User: The target is a predicted flavoprotein from Bacillales, possibly one domain of it: MDNSFSIFLDTYLDAWRNSSLVDMKDLISQSYEAREITGGNIVDFGYEESLNGWEQGFNFAKENNAQWNIKVVSILPLRKDETMAILSATMVIQGESLKTANLFSNV

The starting binder is an antibody Fv: VH: QVQLQQSGPELVKPGASVKISCKASGYSLAFLFMSWVKQRPGEGPEWIGRIFPFIDYSSSTGKFKDKATLTADKSSNTAYIHLSSLTSEDSAVYFCAREYRGSALDYWGQGTTLTVSS VL: DIQMTQSPASLSASVGEAVTITCRLSENVKDYFAWYQQKQGKSPQLLVYRASTLLEGVPSRFSGSGSGTQFSLKINSLQPEDFGTYYCQHSYKLPFTFGGGTKLEIK

Predicted starting complex, target first:
């Protein structure tokens, strides 16, 4: 496991867990790509689409005093300079979990 | 290319129900709010409510609370509005619209005309 | 609900003229404010979001200004394609509301 990827991933998850769009923007400017898989749908999105979604999701989370519960499902080396993290995220509002889609992120 | 494609026109009798679909392409509807808007002829748009499929959340105004139910099917990338107990006051064009930054509505469906006629 | 007063209700102007449309609100909405154009028989089209930001692809002759409780849309050097109905909208709190509209017609 590349130590720099592990540090990046920890920082990325902290930004997400804190619903911090500012911190997330500082992290993803370099080559962010993500893939969401829900049922039979696969959608790839980049920087602008991700910011839009995080802005909406993070603002909703703050407004509702919600908590993010995020697990790292696996970490997959793809190439010398490319690593994929498979994440599972849920939002908990007033003790009730709301299931969210798995997200795939690489650096 | 982002596109919202709505189901076709509906002609129904008072007291019936209708379900209007809005299929998204070019993005995943799971991670953005989607609004629904009503517009009667010669009138301005009227906001009905919104759905955020990422967390299975929806809300609507008090006026539409018992009239409209908003759902989404993430596997088909399709949002729905279900309108019940229809009256002539429900005759209008109904739009789905994707929310963008600041909750502005950047892409709109083509609209679905609902006519409630005895 | 936040009350919105859009003026004028209708406006006649010639190609090449400049026009200004105003929207006044009963509450401060900061910059959570947008402008739309609607052609007869078509869906509304977003022009301006966050009070003053032009959507990509919108001609620079359009400009939005204002904050808080009063906002304006200015169209410099009107073109034939600019005639139609314009709506303002706030997105500060639920329910979101639209202005009554301004019909812009050829003189």
């Amino acid at each position: 496991m590349d130590n720099s990827f592990s540090i990046f991933l920890d920082t990325y998850l902290d930004a997400w867990r804190n619903s911090s769009l500012v911190d997330m923007k500082d992290l993803i400017s370099q080559s962010y790509e993500a893939r969401e898989i829900t049922g039979g749908n696969i959608v790839d999105f980049g920087y602008e689409e991700s910011l839009n979604g995080w802005e909406q999701g993070f603002n909703f989370a703050k407004e509702n005093n919600a908590q993010w519960n995020i697990k790292v499902v696996s970490i997959l080396p793809l190439r010398k300079d490319e690593t994929m993290a498979i994440l599972s995220a849920t939002m908990v509002i007033q003790g009730e979990s709301l299931k969210t889609a798995n997200l795939f992120s690489n650096v | 290319q982002v596109q919202l494609q709505q189901s076709g026109p509906e002609l129904v009798k008072p007291g019936a129900s209708v379900k209007i679909s809005c299929k998204a392409s070019g993005y995943s509807l799971a991670f953005l709010f989607m609004s629904w808007v009503k517009q009667r002829p010669g009138e301005g748009p009227e906001w009905i409510g919104r759905i955020f499929p990422f967390i299975d959340y929806s809300s609507s105004t008090g006026k539409f609370k018992d009239k409209a139910t908003l759902t989404a099917d993430k596997s088909s990338n399709t949002a729905y509005i279900h309108l019940s107990s229809l009256t002539s006051e429900d005759s209008a064009v109904y739009f789905c619209a994707r929310e963008y930054r600041g909750s502005a509505l950047d892409y709109w469906g083509q609209g679905t005309t609902l006519t409630v006629s005895s | 609900d936040i009350q919105m007063t859009q003026s004028p209700a209708s406006l006649s102007a010639s190609v090449g003229e400049a026009v200004t449309i105003t929207c006044r609100l009963s509450e401060n909405v900061k910059d959570y404010f947008a402008w739309y154009q609607q052609k007869q028989g078509k869906s509304p089209q977003l022009l301006v979001y966050r009070a003053s930001t032009l959507l990509e692809g919108v001609p620079s002759r359009f400009s939005g200004s204002g904050s808080g409780t009063q906002f304006s849309l200015k169209i410099n050097s009107l073109q034939p394609e600019d005639f139609g109905t314009y709506y303002c909208q706030h997105s500060y709190k639920l329910p979101f509301t639209f202005g009554g509209g301004t019909k812009l017609e050829i003189k």

What is the site like?

Expert: It spans helices and strands. On the target's helices, E48 pairs with HC R101, Q56 makes backbone hydrogen bonds with HC F33 and E99, and F60 meets HC F33, I55 and Y57. On its strands, E36 hydrogen-bonds to HC S28, and W68 touches HC F54.

HC and LC are the binder's heavy and light chains, each numbered sequentially. All structures and effects here are computed predictions about the interface, not measurements.

User: What does HC Y100F do?

Expert: Predicted affinity is about the same, so the edit is dropped. Tyrosine rests against target N52, while phenylalanine only grazes N52 and Q56. The hydroxyl seems to matter little in this pose.

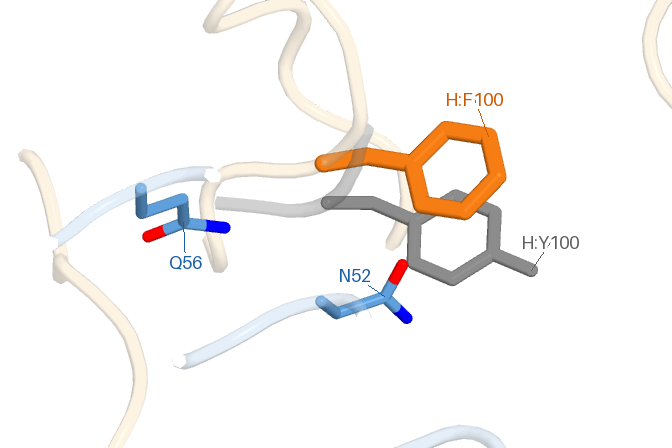
HC Y100F is shown near target N52 and Q56, with the old side chain gray, the new one orange and target residues blue. Throughout, dashed lines are the polar contacts of just the one model drawn; a bond that most other predictions lack is treated as absent in the text.

User: And HC L32T?

Expert: The model finds binding about equally likely, and leucine stays. The smaller threonine loosens contact with target N52 and Q56, but HC Y27, S28 and S75 gain contacts that may compensate.

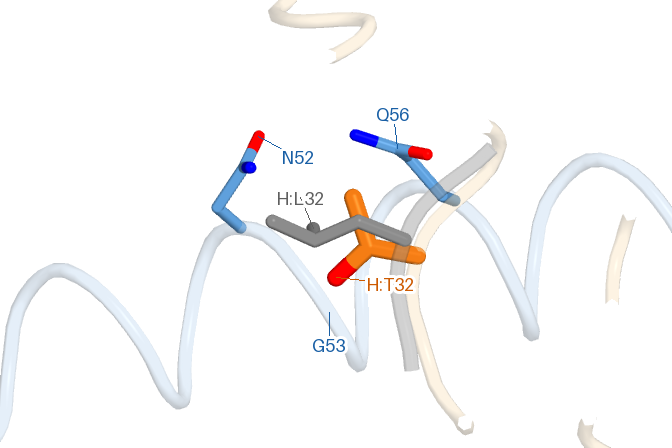
HC L32T is shown with target N52, G53 and Q56.

User: What about HC F54S with HC G102D?

Expert: Predicted affinity decreases, and neither is kept. HC F54 lies against target W68, and HC G102 brushes target E55. The variant cannot be placed reliably. Lost aromatic packing or repulsion between acids could be responsible.

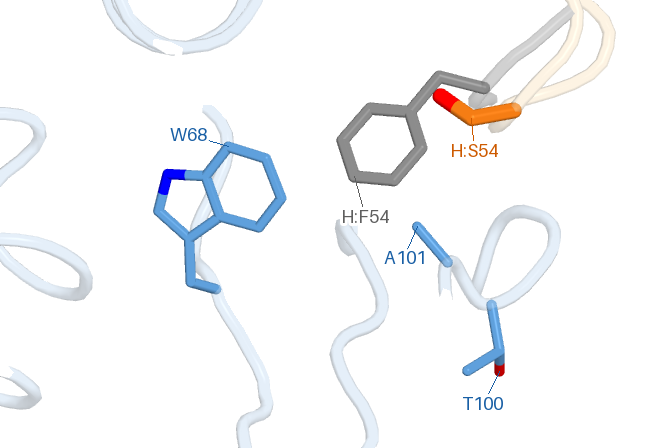
HC F54S is shown with target W68, T100 and A101.

User: HC S28A with HC R101K?

Expert: This variant is less likely to bind, by the model, and is discarded. Its pose is uncertain. Alanine cannot make serine's hydrogen bond to target E36, and lysine may not reproduce arginine's salt bridge to target E48, but the effects cannot be separated.

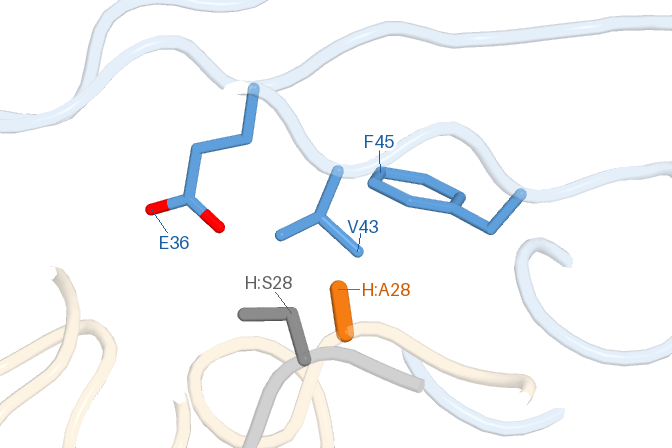
HC S28A is shown with target E36, V43 and F45.

User: HC Y57W with HC D106L?

Expert: Predicted affinity increases, making this the running best. Tryptophan, like tyrosine, sits against target F60, while HC 106 has no stable target contact either way. Elsewhere, HC R98 gains a salt bridge to target E49, and HC F54 reaches target M91. The broader ring may help, or removing aspartate may free HC R98; neither edit can be credited alone.

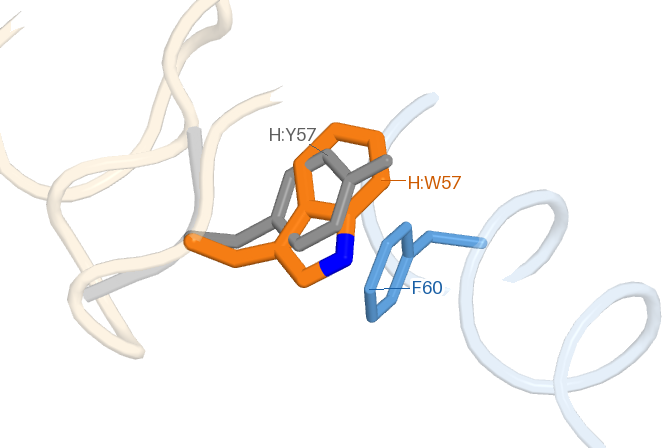
HC Y57W is shown with target F60.

User: How does HC L29F fare?

Expert: By the model, binding becomes more likely, and the edit carries forward. Neither side chain steadily touches the target, and HC F31 loses contact with target E36, so the contacts do not explain the gain.

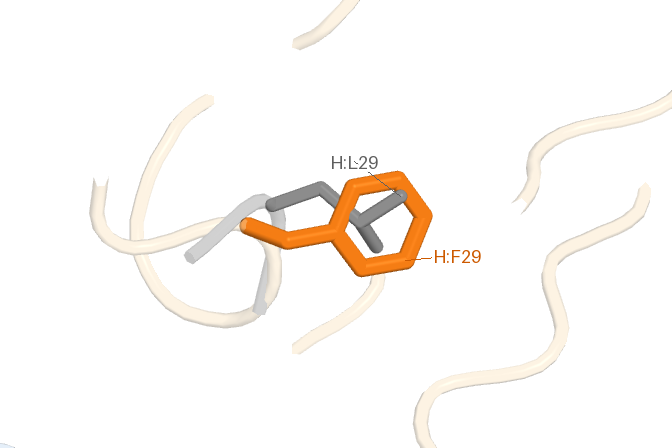
HC L29F is shown with no target residue close enough to draw.

User: HC R101F with HC G102T?

Expert: The pair increases predicted affinity and joins the running best. Beforehand, HC R101 forms a salt bridge with target E55 but lies near the positive target K25. Phenylalanine keeps the packing against target L51, N52 and E55 and the backbone bond to N52, and adds E48. HC 102 keeps its backbone bond to target E55, while HC Y100 shifts to hydrogen-bond with target E48. A neutral ring plausibly fills the space without repulsion, though threonine may contribute too.

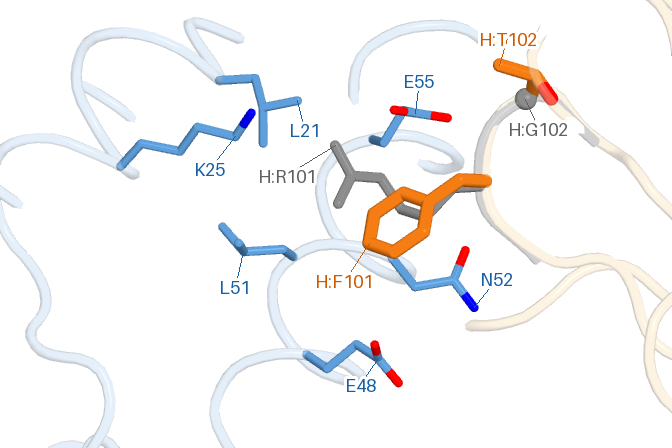
HC R101F and G102T are shown with target K25, E48, L51, N52 and E55.

User: What about LC K30G?

Expert: Predicted affinity holds roughly steady, and lysine stays. Neither residue engages the target consistently, which may be why.

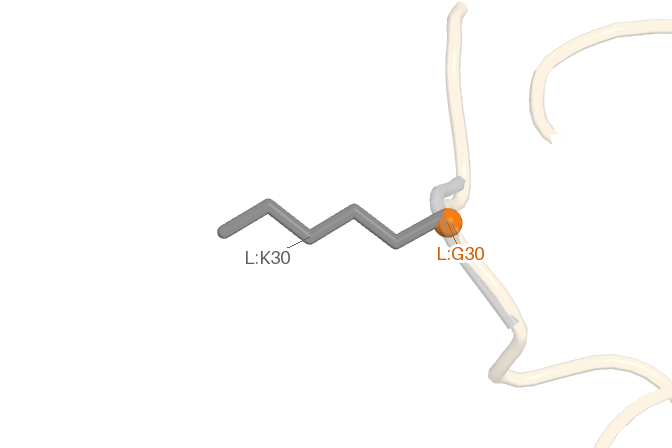
LC K30G is shown with no target residue close enough to draw.

User: And HC R98Y?

Expert: Binding is less likely in the model, so arginine remains. Tyrosine gives up the salt bridge to target E49 and finds no lasting contact. HC Y27 now touches that glutamate, apparently a poor substitute for charge pairing.

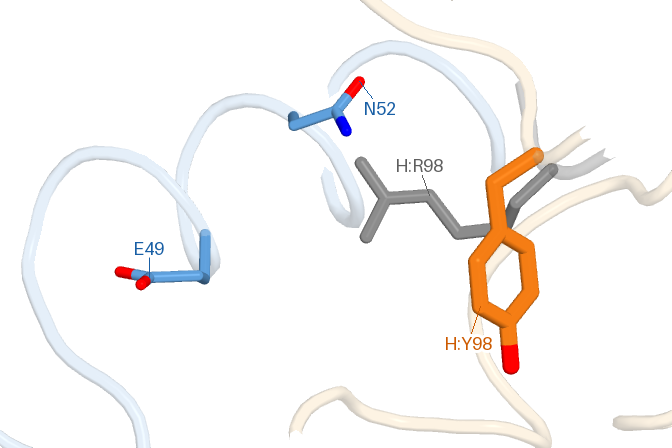
HC R98Y is shown with target E49 and N52.

User: HC L32A with HC R98S?

Expert: Predicted affinity decreases sharply, and both are dropped. Serine loses the bridge to target E49, while alanine gives up leucine's contact with target N52 and merely skims Q56. The two losses may compound.

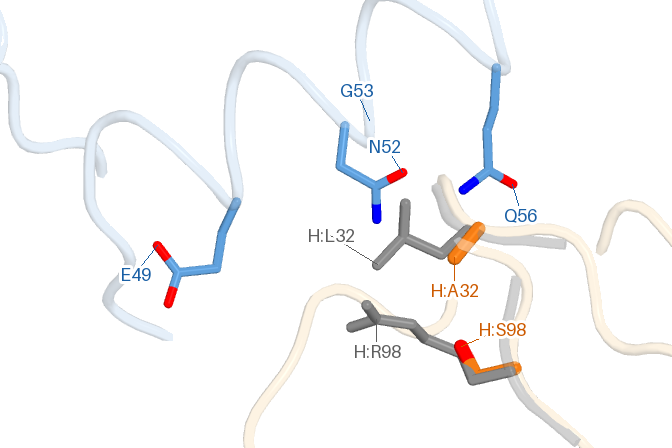
HC L32A and R98S are shown with target E49, N52, G53 and Q56.

User: HC Y27W with LC R50E?

Expert: The model makes this variant less likely to bind, so the running best stands. Tryptophan turns a glancing contact into packing against target F45, E49 and N52, but the HC R98 salt bridge disappears. LC R50E replaces a bridge to target E55 with neighboring negative charges. The electrostatic costs probably outweigh the added packing.

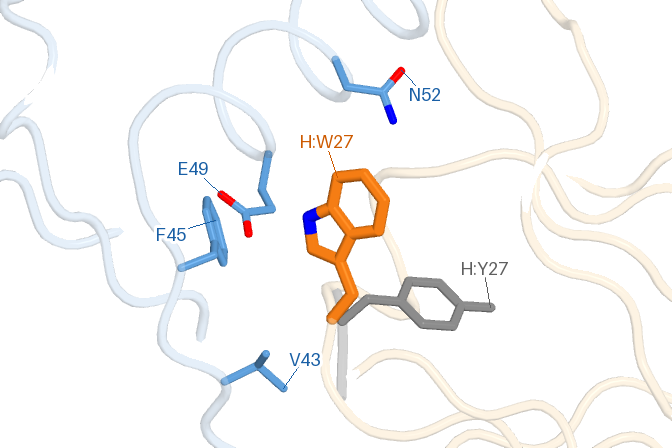
HC Y27W is shown with target V43, F45, E49 and N52.

User: HC A30G with HC F31G?

Expert: There is a large decrease in predicted affinity, and neither is kept. In the running best, HC A30 touches target T38 and HC F31 touches target E36. The variant has no dependable pose. Adjacent glycines remove those side chains and may also loosen the loop.

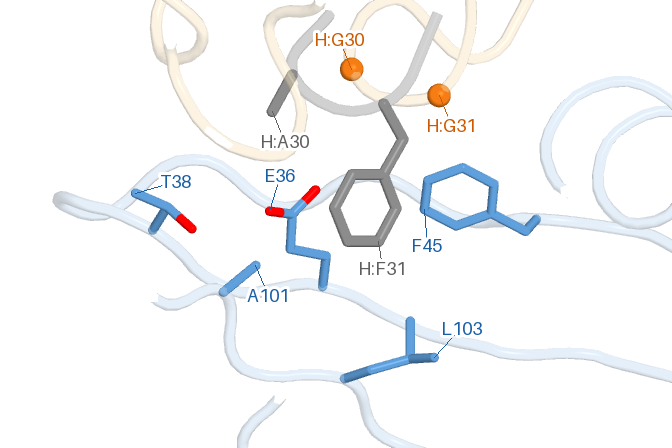
HC A30G and F31G are shown with target E36, T38, F45, A101 and L103.

User: What does HC F33Y do?

Expert: It decreases predicted affinity, so phenylalanine stays. Both rings contact target Q56 and F60, and the backbone bond to Q56 persists. HC F54 loses touch with target T90, but the contacts offer no clear explanation.

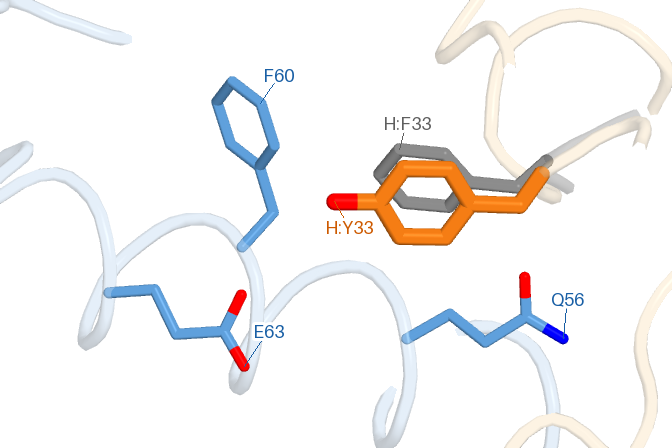
HC F33Y is shown with target Q56, F60 and E63.

User: And HC F54L?

Expert: This variant is more likely to bind, by the model, and becomes the running best. Phenylalanine contacts target W68, T90, M91 and T100, whereas leucine keeps only T90. Some framework contacts also go, but HC F52 gains target M91 and HC I55 gains target I93. A smaller hydrophobic residue may let its neighbors settle closer.

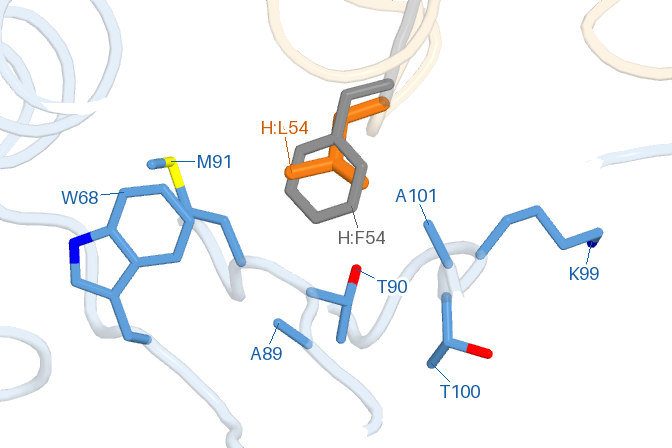
HC F54L is shown with target W68, T90, M91 and T100.

User: What about HC F31E?

Expert: Modelled binding becomes far less likely, and the edit is dropped. HC F31 now nestles among target E36, W68, A89 and A101. The variant's placement is uncertain, but glutamate would presumably put a charge in a largely nonpolar pocket beside another acid.

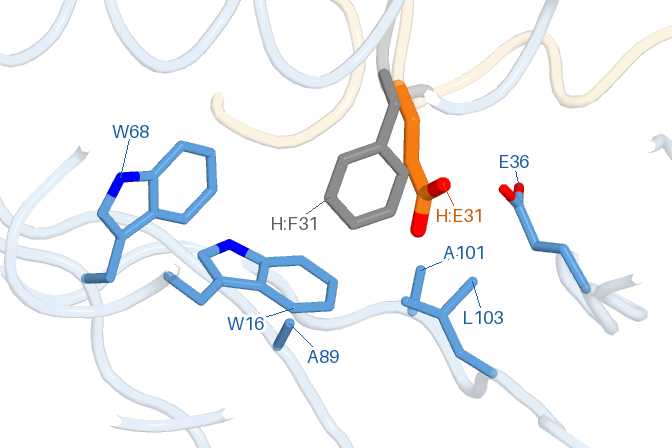
HC F31E is laid onto the earlier design's pose, with target W16, E36, W68, A89 and A101.

User: Which design is best overall?

Expert: The one carrying HC L29F, F54L, Y57W, R101F, G102T and D106L. By the model, it is far more likely to bind than the start, and its interface is confidently predicted.

Its sequence is: VH: QVQLQQSGPELVKPGASVKISCKASGYSFAFLFMSWVKQRPGEGPEWIGRIFPLIDWSSSTGKFKDKATLTADKSSNTAYIHLSSLTSEDSAVYFCAREYFTSALLYWGQGTTLTVSS VL: DIQMTQSPASLSASVGEAVTITCRLSENVKDYFAWYQQKQGKSPQLLVYRASTLLEGVPSRFSGSGSGTQFSLKINSLQPEDFGTYYCQHSYKLPFTFGGGTKLEIK

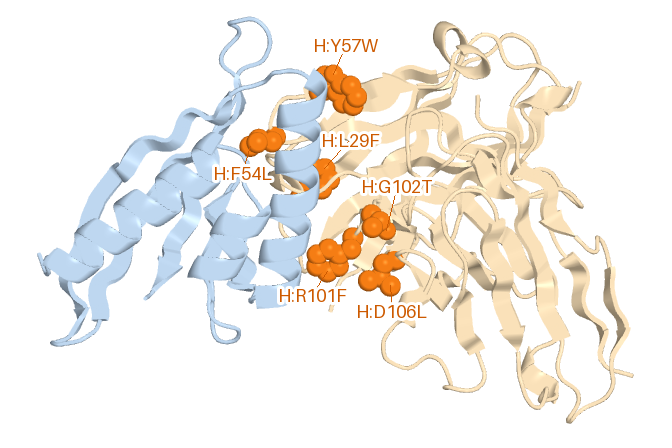
The final complex is shown with the target pale blue, the binder pale orange and the changed side chains as orange spheres.

User: What does this target want from a binder?

Expert: The predictions favor hydrophobic packing supported by well-placed charges. HC F31 supplies a ring beside target W68 and A89. HC F33, F52, I55 and W57 cover target F60, with leucine preferred to phenylalanine nearby at HC 54. Arginines at HC 98 and LC 50 pair with target E49 and E55.

Hydrogen bonds link HC S28 to target E36, HC Y100 to target E48, and the HC backbone to target N52, E55 and Q56. HC F101 with T102, and HC W57 with L106, are supported only as pairs, while HC F29 is favored without steady contact.

The predictions argue against stripping or charging the side chains around HC 31, adding a hydroxyl at HC 33 and sacrificing the bridge to target E49. Like charges near target E55 or K25 are probably also best avoided.